The binder covered a surface of the MnmG N-terminal domain-containing protein from Bacillaceae that was made mostly of loops, with a few helical residues, and mixed small hydrophobic patches with polar and basic side chains.

Target: MSEVIIIGGGVAGLSASIFTAKAGLKTTVFDFGPSQITRVSSVQNIPGFPNGIAGTEWIEQAKQQATKFNVEIKNEKVTELMKNDDGSFEVKTENGSYQAKYVIVATNVQKELLEPFGFTTEVNSRVPNGKAKAIINIPWTGETEVENLYLAGLITEIPSQTVVVAGQGAAVGITIASKEKGEPFMWHDL

Starting 63-residue minibinder: SSELEKYLDWLKDNGVLDAEQREEALSLVLGSMEEYGIEDLNAKEYVEFFEFVIETYDIEIER

The predicted pose of the binder on its target:
């Protein structure tokens, strides 16, 4: 039983997962297919890496960090997302069905999972040519009109820069943690 | 597509990219198109999208 399910194990999803898990929420990430960052042999625009870092290395370290906080990472493709009558969510994969109180959708190519919820899409003006669409009117916190359903990453209008995507993922995780606790969640190392 | 490869080959032939960079650029552009749900682009659009991709990932190229 998971309290939070995150659909998408890329930059946004992994970033969110460490915050929900640190807050004591049982967190599962469904990861399927390679993240775009893994195509970059030397990512130059992440602070803390003055000589760059391979995208594969960054993702591997992010996964190790998530696992250290007891995030469960499952390599399964999500095929359906539904909201149950009691307000919980059911996430179906090719291998089973999973329930959660909170869901974060951090997938660009799987907007079809969100079709039953009727979110508005428009051309993403941050991408040239007018051929990419994003779900609009989603705040930085990832909150949607569907209670306990959050969006993170490039499915929204956020800038595509790695640290922006990671930061927005963290903000979503903090927002969920704060809602569950009924007060602002603050992570302090001492 | 053949239009993207022609453009990237032109960049390589003109010293903007070496062979390894040409392969990385191809993978990144195609992957970015998939990530955004873009099925195809014409030649001019590939140039614009390539510029967007190199800006997004801070890819070093020779100018």
């Amino acid at each position: 039983m998971s309290e939070v399910i995150i659909i998408g194990g890329g930059v946004a999803g992994l970033s969110a997962s460490i915050f929900t898990a640190k807050a004591g929420l049982k967190t599962t990430v469904f990861d399927f297919g390679p993240s775009q960052i893994t195509r970059v042999s030397s990512v130059q625009n992440i602070p803390g890496f003055p000589n760059g870092i391979a995208g594969t290395e960054w993702i591997e370290q992010a996964k190790q960090q998530a696992t250290k906080f007891n995030v469960e990472i499952k390599n399964e493709k999500v095929t359906e997302l539904m909201k149950n009558d009691d307000g919980s969510f059911e996430v179906k994969t090719e291998n089973g069905s999973y329930q959660a109180k909170y869901v974060i959708v951090a997938t660009n190519v799987q907007k079809e999972l969100l079709e039953p919820f009727g979110f508005t899409t428009e051309v993403n003006s941050r991408v040239p040519n007018g051929k990419a669409k994003a779900i609009i009117n989603i705040p930085w916190t990832g909150e949607t009109e569907v209670e306990n359903l959050y969006l993170a990453g490039l499915i929204t209008e956020i800038p595509s820069q790695t640290v922006v995507v990671a930061g927005q993922g963290a903000a979503v995780g903090i927002t969920i943690a704060s809602k569950e606790k009924g007060e602002p969640f603050m992570w302090h190392d001492l | 597509s053949s239009e993207l490869e022609k453009y990237l080959d032109w960049l390589k032939d003109n010293g903007v990219l070496d062979a390894e960079q040409r392969e990385e650029a191809l993978s990144l552009v195609l992957g970015s198109m998939e990530e955004y749900g873009i099925e195809d682009l014409n030649a001019k659009e590939y140039v614009e999208f390539f510029e967007f991709v190199i800006e997004t990932y801070d890819i070093e190229i020779e100018r």

All structures and binding effects were computed, and none was measured experimentally. Every mutation was made in the binder, on the reference, meaning the best design up to that point.

## Variant 1: E35S, Y36W

E35S and Y36W changed neighbours in helix 2, whose contacts were unknown because the starting design could not be placed reliably on the target. Predicted binding was reduced, and both were dropped. Placement remained uncertain, leaving no structural explanation.

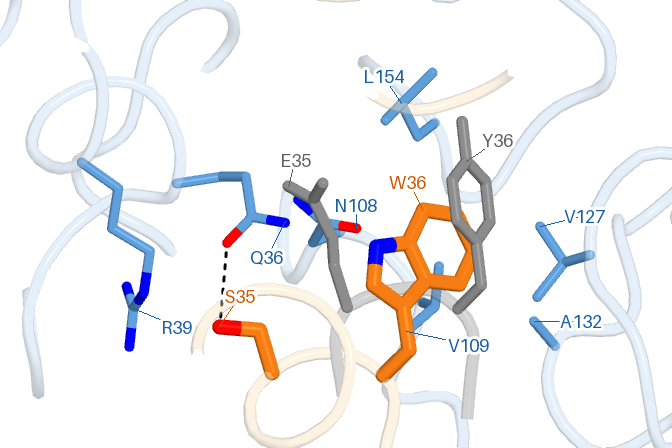
E35S and Y36W with target Q36, V127 and L154, showing old side chains in gray, new ones in orange and target residues in blue. These views use one predicted model apiece and draw its polar contacts as dashes; a bond that most other predictions lack is treated as absent in the text.

## Variant 2: T56Y, Y57G

T56Y and Y57G moved an aromatic ring one position back in helix 3, where neither residue had known partners. The variant was a poorer predicted binder and was discarded. It too lacked a dependable pose.

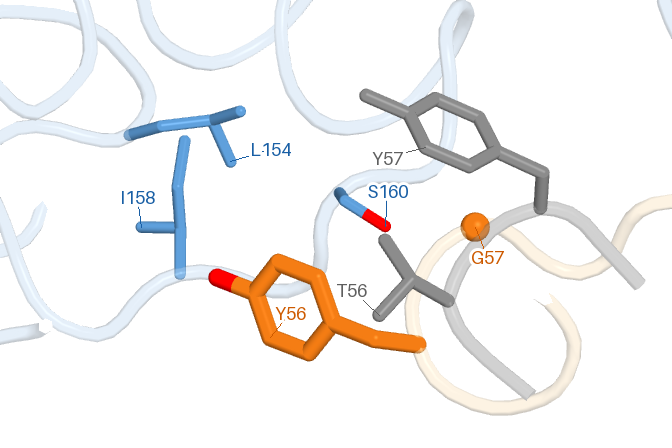
T56Y and Y57G with target L154, I158 and S160, the old binder superimposed on the new pose.

## Variant 3: G31Y, D58R

G31Y added bulk to helix 2 and D58R reversed a loop charge, both at sites with undefined contacts. Predicted affinity was lower, so the reference stayed. The model was too uncertain to show why.

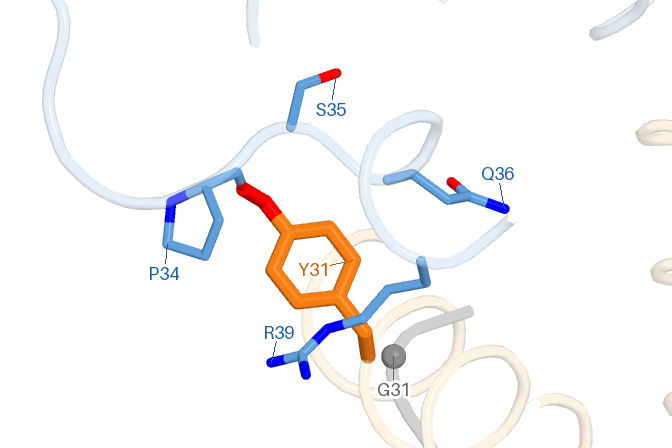
G31Y with target P34, S35, Q36 and R39.

## Variant 4: E35G, E45S

E35G and E45S removed acids without assigned partners from helices 2 and 3. The pair was expected to reduce affinity and was not kept. No clear binding mode emerged, although glycine may have destabilized its helix.

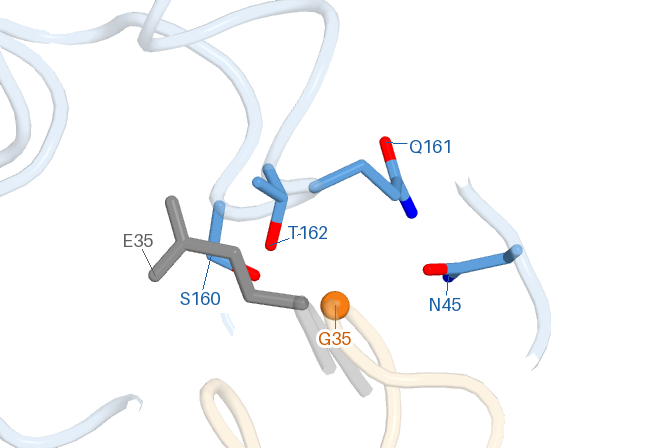
E35G with target N45, S160 and Q161, the old binder superimposed on the new pose.

## Variant 5: E24Q, Y36S

E24Q neutralized an acid and Y36S removed a ring in helix 2, where contacts were still unresolved. Predicted binding was reduced, and the starting design remained the reference. Again, no trustworthy interface was available to interpret.

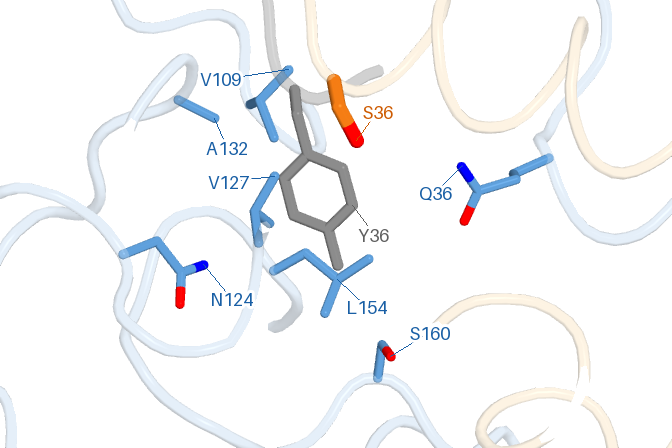
Y36S with target V127, A132 and L154.

## Variant 6: E55D, T56S

E55D and T56S each trimmed a carbon from a helix 3 residue with no established contacts. Predicted binding was improved, and this became the reference. The binder now had a defined pose: S56 made a backbone hydrogen bond to target N45 and also bonded to target S160, while D55 grazed target N45 and Q161. Shorter side chains may have fitted this polar patch better, but neither mutation was tested alone.

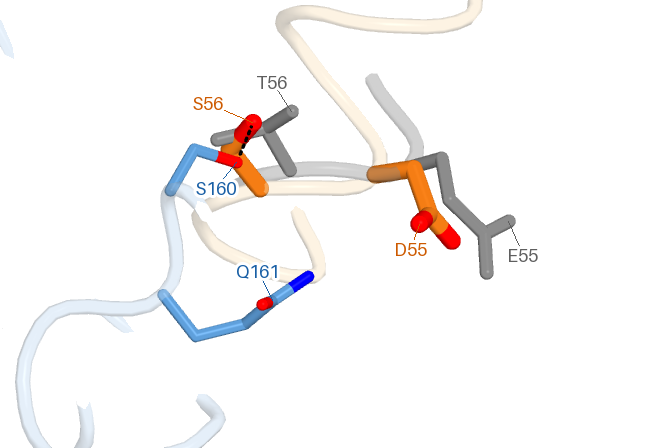
E55D and T56S with target S160 and Q161.

## Variant 7: E51K, D58G

E51K reversed a helix 3 charge that had no persistent target contact, and D58G removed a loop side chain resting against target Q44 and N45. Predicted affinity was much higher, and both were carried forward. K51 stayed off the interface, G58 only brushed the same target pair, and binder I59 lost its packing against target V40. Glycine may have eased the backbone's fit beside target Q44, though the contacts alone did not explain the gain and K51 could have contributed.

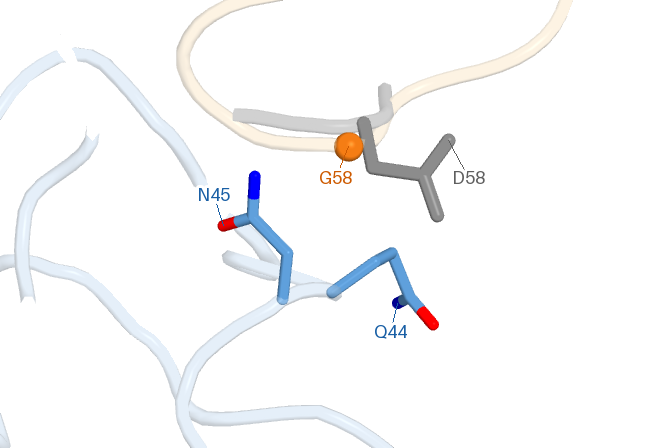
D58G with target Q44 and N45.

## Variant 8: E45D, Y57I

E45D and Y57I both altered helix 3. E45 had lain against target N129 and formed a salt bridge with target K131; Y57 had contacted target I37, V40 and V43 and paired its backbone with that of target Q44. This was a far poorer predicted binder and was rejected. It could no longer be placed reliably, perhaps because aspartate fell short of the lysine or isoleucine could not fill the ring's space.

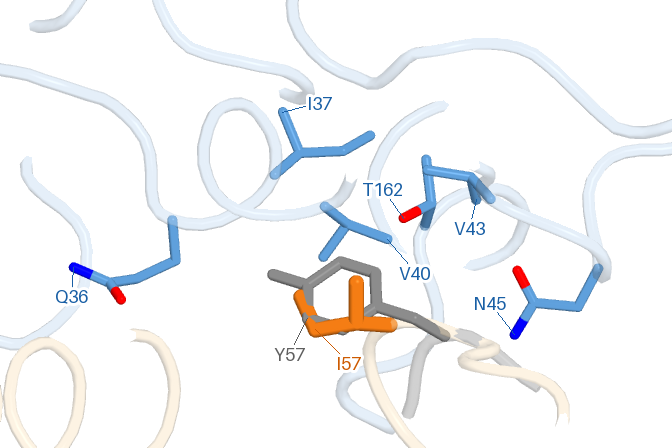
Y57I with target I37, V40 and V43.

## Variant 9: E20A, S56T

E20A replaced a helix 2 residue with no lasting target contact, and S56T restored a methyl where serine bonded to target N45 and S160. Predicted binding was essentially unchanged, and the reference stood. T56 kept both bonds, suggesting that either small hydroxyl residue suited the site, while helix 2 rearranged its contacts with target Q36.

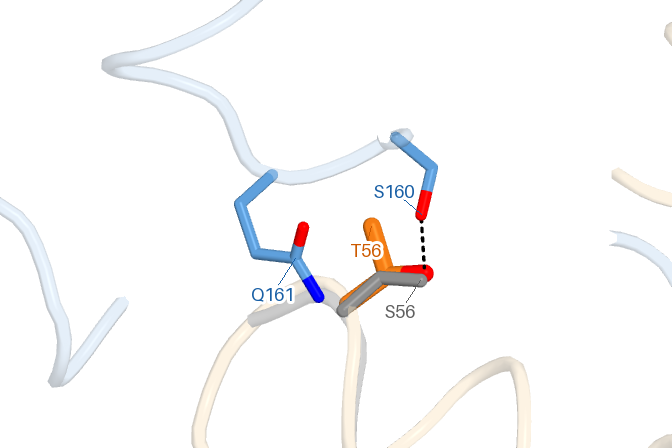
S56T with target S160 and Q161.

## Variant 10: G37E, F52V

G37E added an acid at a loop position that skimmed target K131, and F52V shrank a helix 3 residue seated on target V127 and P128. The pair was expected to reduce affinity sharply and was dropped. E37 found no stable partner, V52 only grazed target R126, and binder I38 lost its packing with target K131. Loss of aromatic coverage or distortion of the loop could have been responsible.

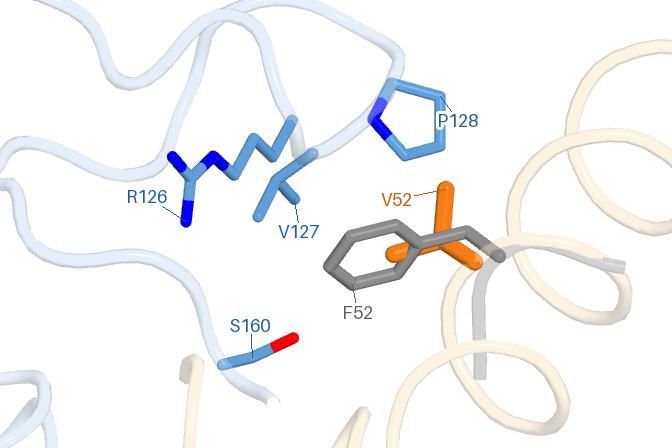
F52V with target R126, V127 and P128.

## Variant 11: A19P, S56T

A19P put proline at a helix 2 site outside the interface, while S56T again changed the residue bonded to target N45 and S160. Predicted affinity stayed about level, and neither was adopted. P19 remained out of steady contact and T56 preserved the bonds. Packing gained by binder E35, F52 and I59 may have offset the contacts that binder L28 lost with target Q36.

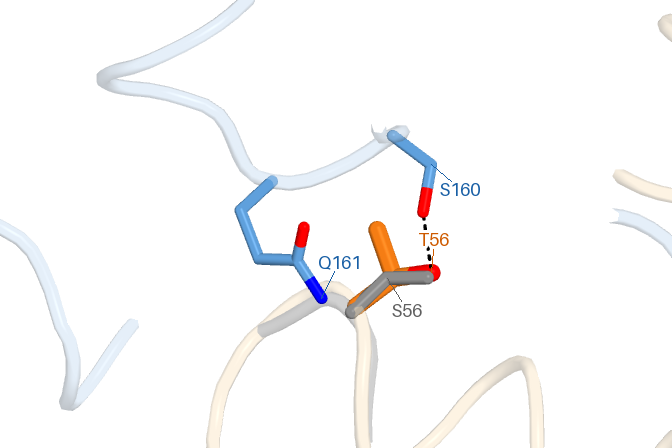
S56T beside target S160 and Q161.

## Variant 12: S56Y, G58Y

S56Y and G58Y introduced rings where serine had bonded to target N45 and S160 and glycine had lightly touched target Q44 and N45. Predicted binding was greatly reduced, leaving the reference in place. The pose became uncertain, plausibly because one or both tyrosines crowded a stretch where the backbone approached the target closely.

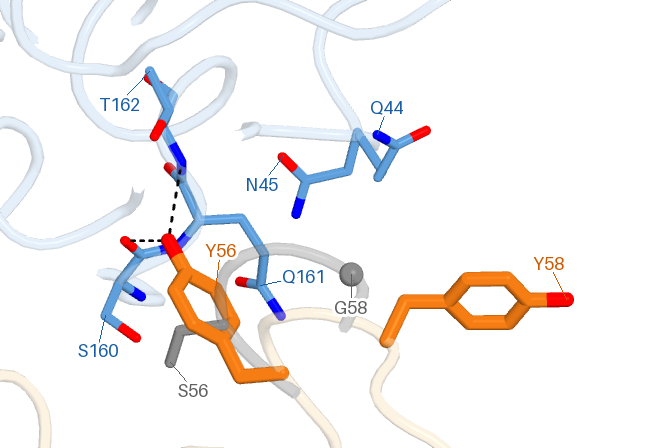
S56Y and G58Y with target Q44, N45 and S160.

## Variant 13: L28E, F49L

L28E charged a helix 2 residue that contacted target Q36 and V40, with a backbone bond to the former. F49L removed a helix 3 ring from target V127. Predicted affinity was far lower, and both were discarded. No reliable pose remained, possibly reflecting the cost of burying an acid, the loss of aromatic packing, or both.

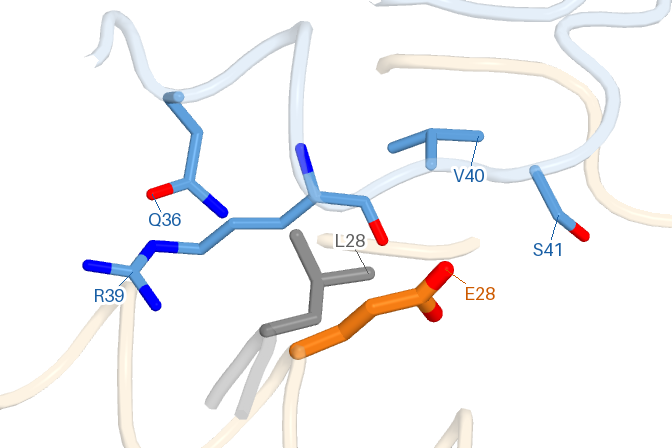
L28E with target Q36, R39 and V40.

## Variant 14: S56T, I59V

S56T changed the partner of target N45 and S160, and I59V shortened a loop residue in slight contact with target V40 and S42. The variant was a better predicted binder and became the reference. T56 retained its bonds and V59 grazed target V40. Binder E35 and F52 gained packing with target Q36 and S160, respectively, and binder D55 gained a backbone bond to target N45, while some contacts with target Q36 and V43 disappeared. Earlier pairs containing S56T had been neutral, which hinted at a role for I59V without isolating it.

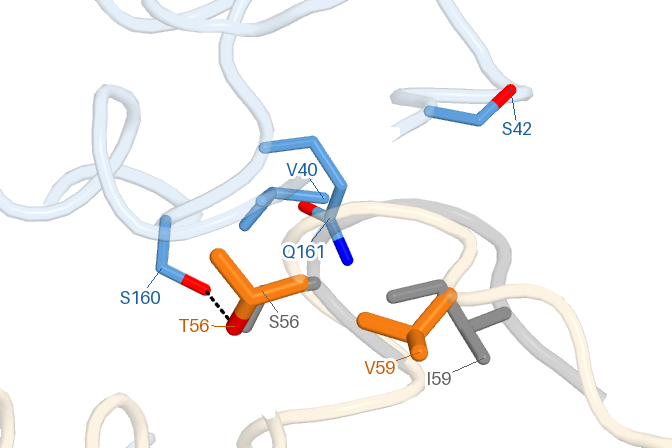
S56T and I59V with target V40, S42 and S160.

## Variant 15: L28F, E35P

L28F and E35P both fell in helix 2. L28 had nestled against target Q36, R39 and V40; E35 had contacted target Q36 and L154, with a backbone bond to target N108. Predicted binding was strongly reduced, so neither was retained. The binder lost its defined placement, perhaps because proline disrupted the helix or phenylalanine was too bulky.

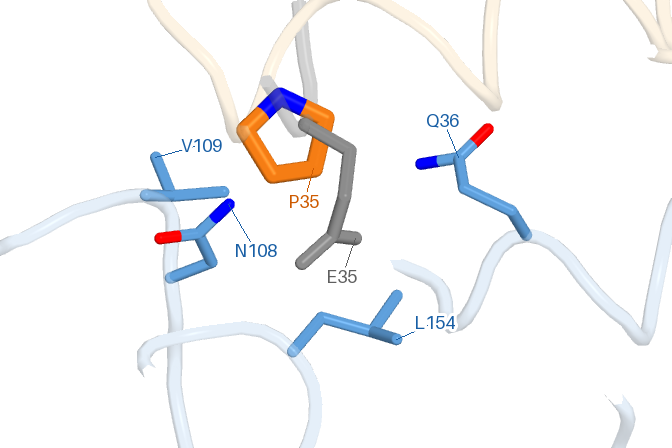
E35P with target Q36, N108 and L154, the variant superimposed on the earlier design's pose.

## Variant 16: E24L, E48Q

E24L replaced a helix 2 acid that lay against target V40 and S41 and hydrogen-bonded to that serine's backbone and side chain. E48Q neutralized a helix 3 partner of target N129. Predicted affinity was much lower, and the reference was kept. Q48 still bonded to target N129, whereas L24 merely brushed target R39 and S41. The lost serine bonds were the likelier cause, though the mutations were not separated.

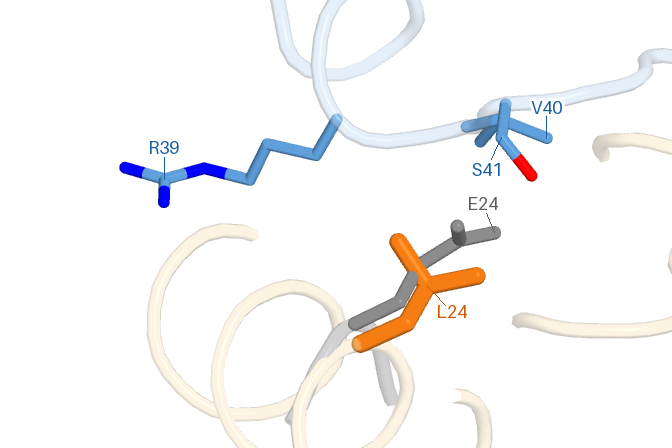
E24L with target R39, V40 and S41.

## Final design

Variant 14 was the best overall, and a far better predicted binder than the start. It carried E51K, E55D, D58G and I59V, with position 56 back to threonine, and its interface was modelled with confidence.

Final sequence: SSELEKYLDWLKDNGVLDAEQREEALSLVLGSMEEYGIEDLNAKEYVEFFKFVIDTYGVEIER

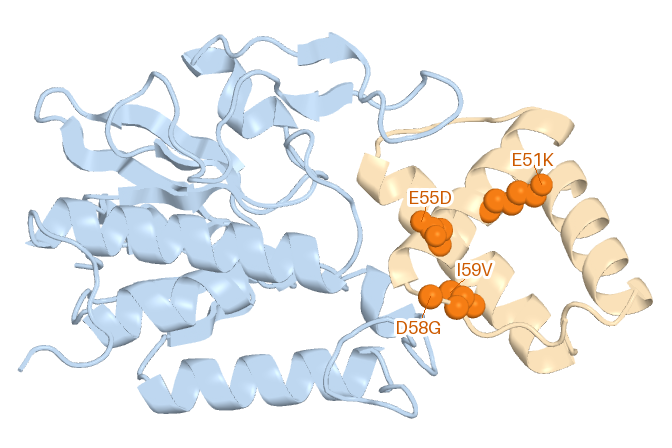
The final complex, with the target pale blue, the binder pale orange and side chains that differ from the start as orange spheres.

## What the predictions favored

At binder positions 55 to 58, the predictions favored a short acid, a small hydroxyl residue, tyrosine and glycine, in that order. This segment made backbone hydrogen bonds to target Q44 and N45 and polar contacts with target S160 and Q161, while its tyrosine covered target I37 and V40.

The favored hydrophobic contacts placed binder L28 against target V40 and the rings of binder Y36, F49 and F52 around target V127. Glutamates supplied polar anchors: binder E24 to target S41, binder E45 to target K131, and binder E48 to target N129.

The predictions argued against bulk at binder positions 56 and 58, smaller aliphatic replacements for the rings at 49, 52 and 57, an acid or ring at 28, proline at 35, glutamate at 37, leucine at 24 and a shorter acid at 45. Each was tested alongside another mutation, so these individual cautions remained inferences.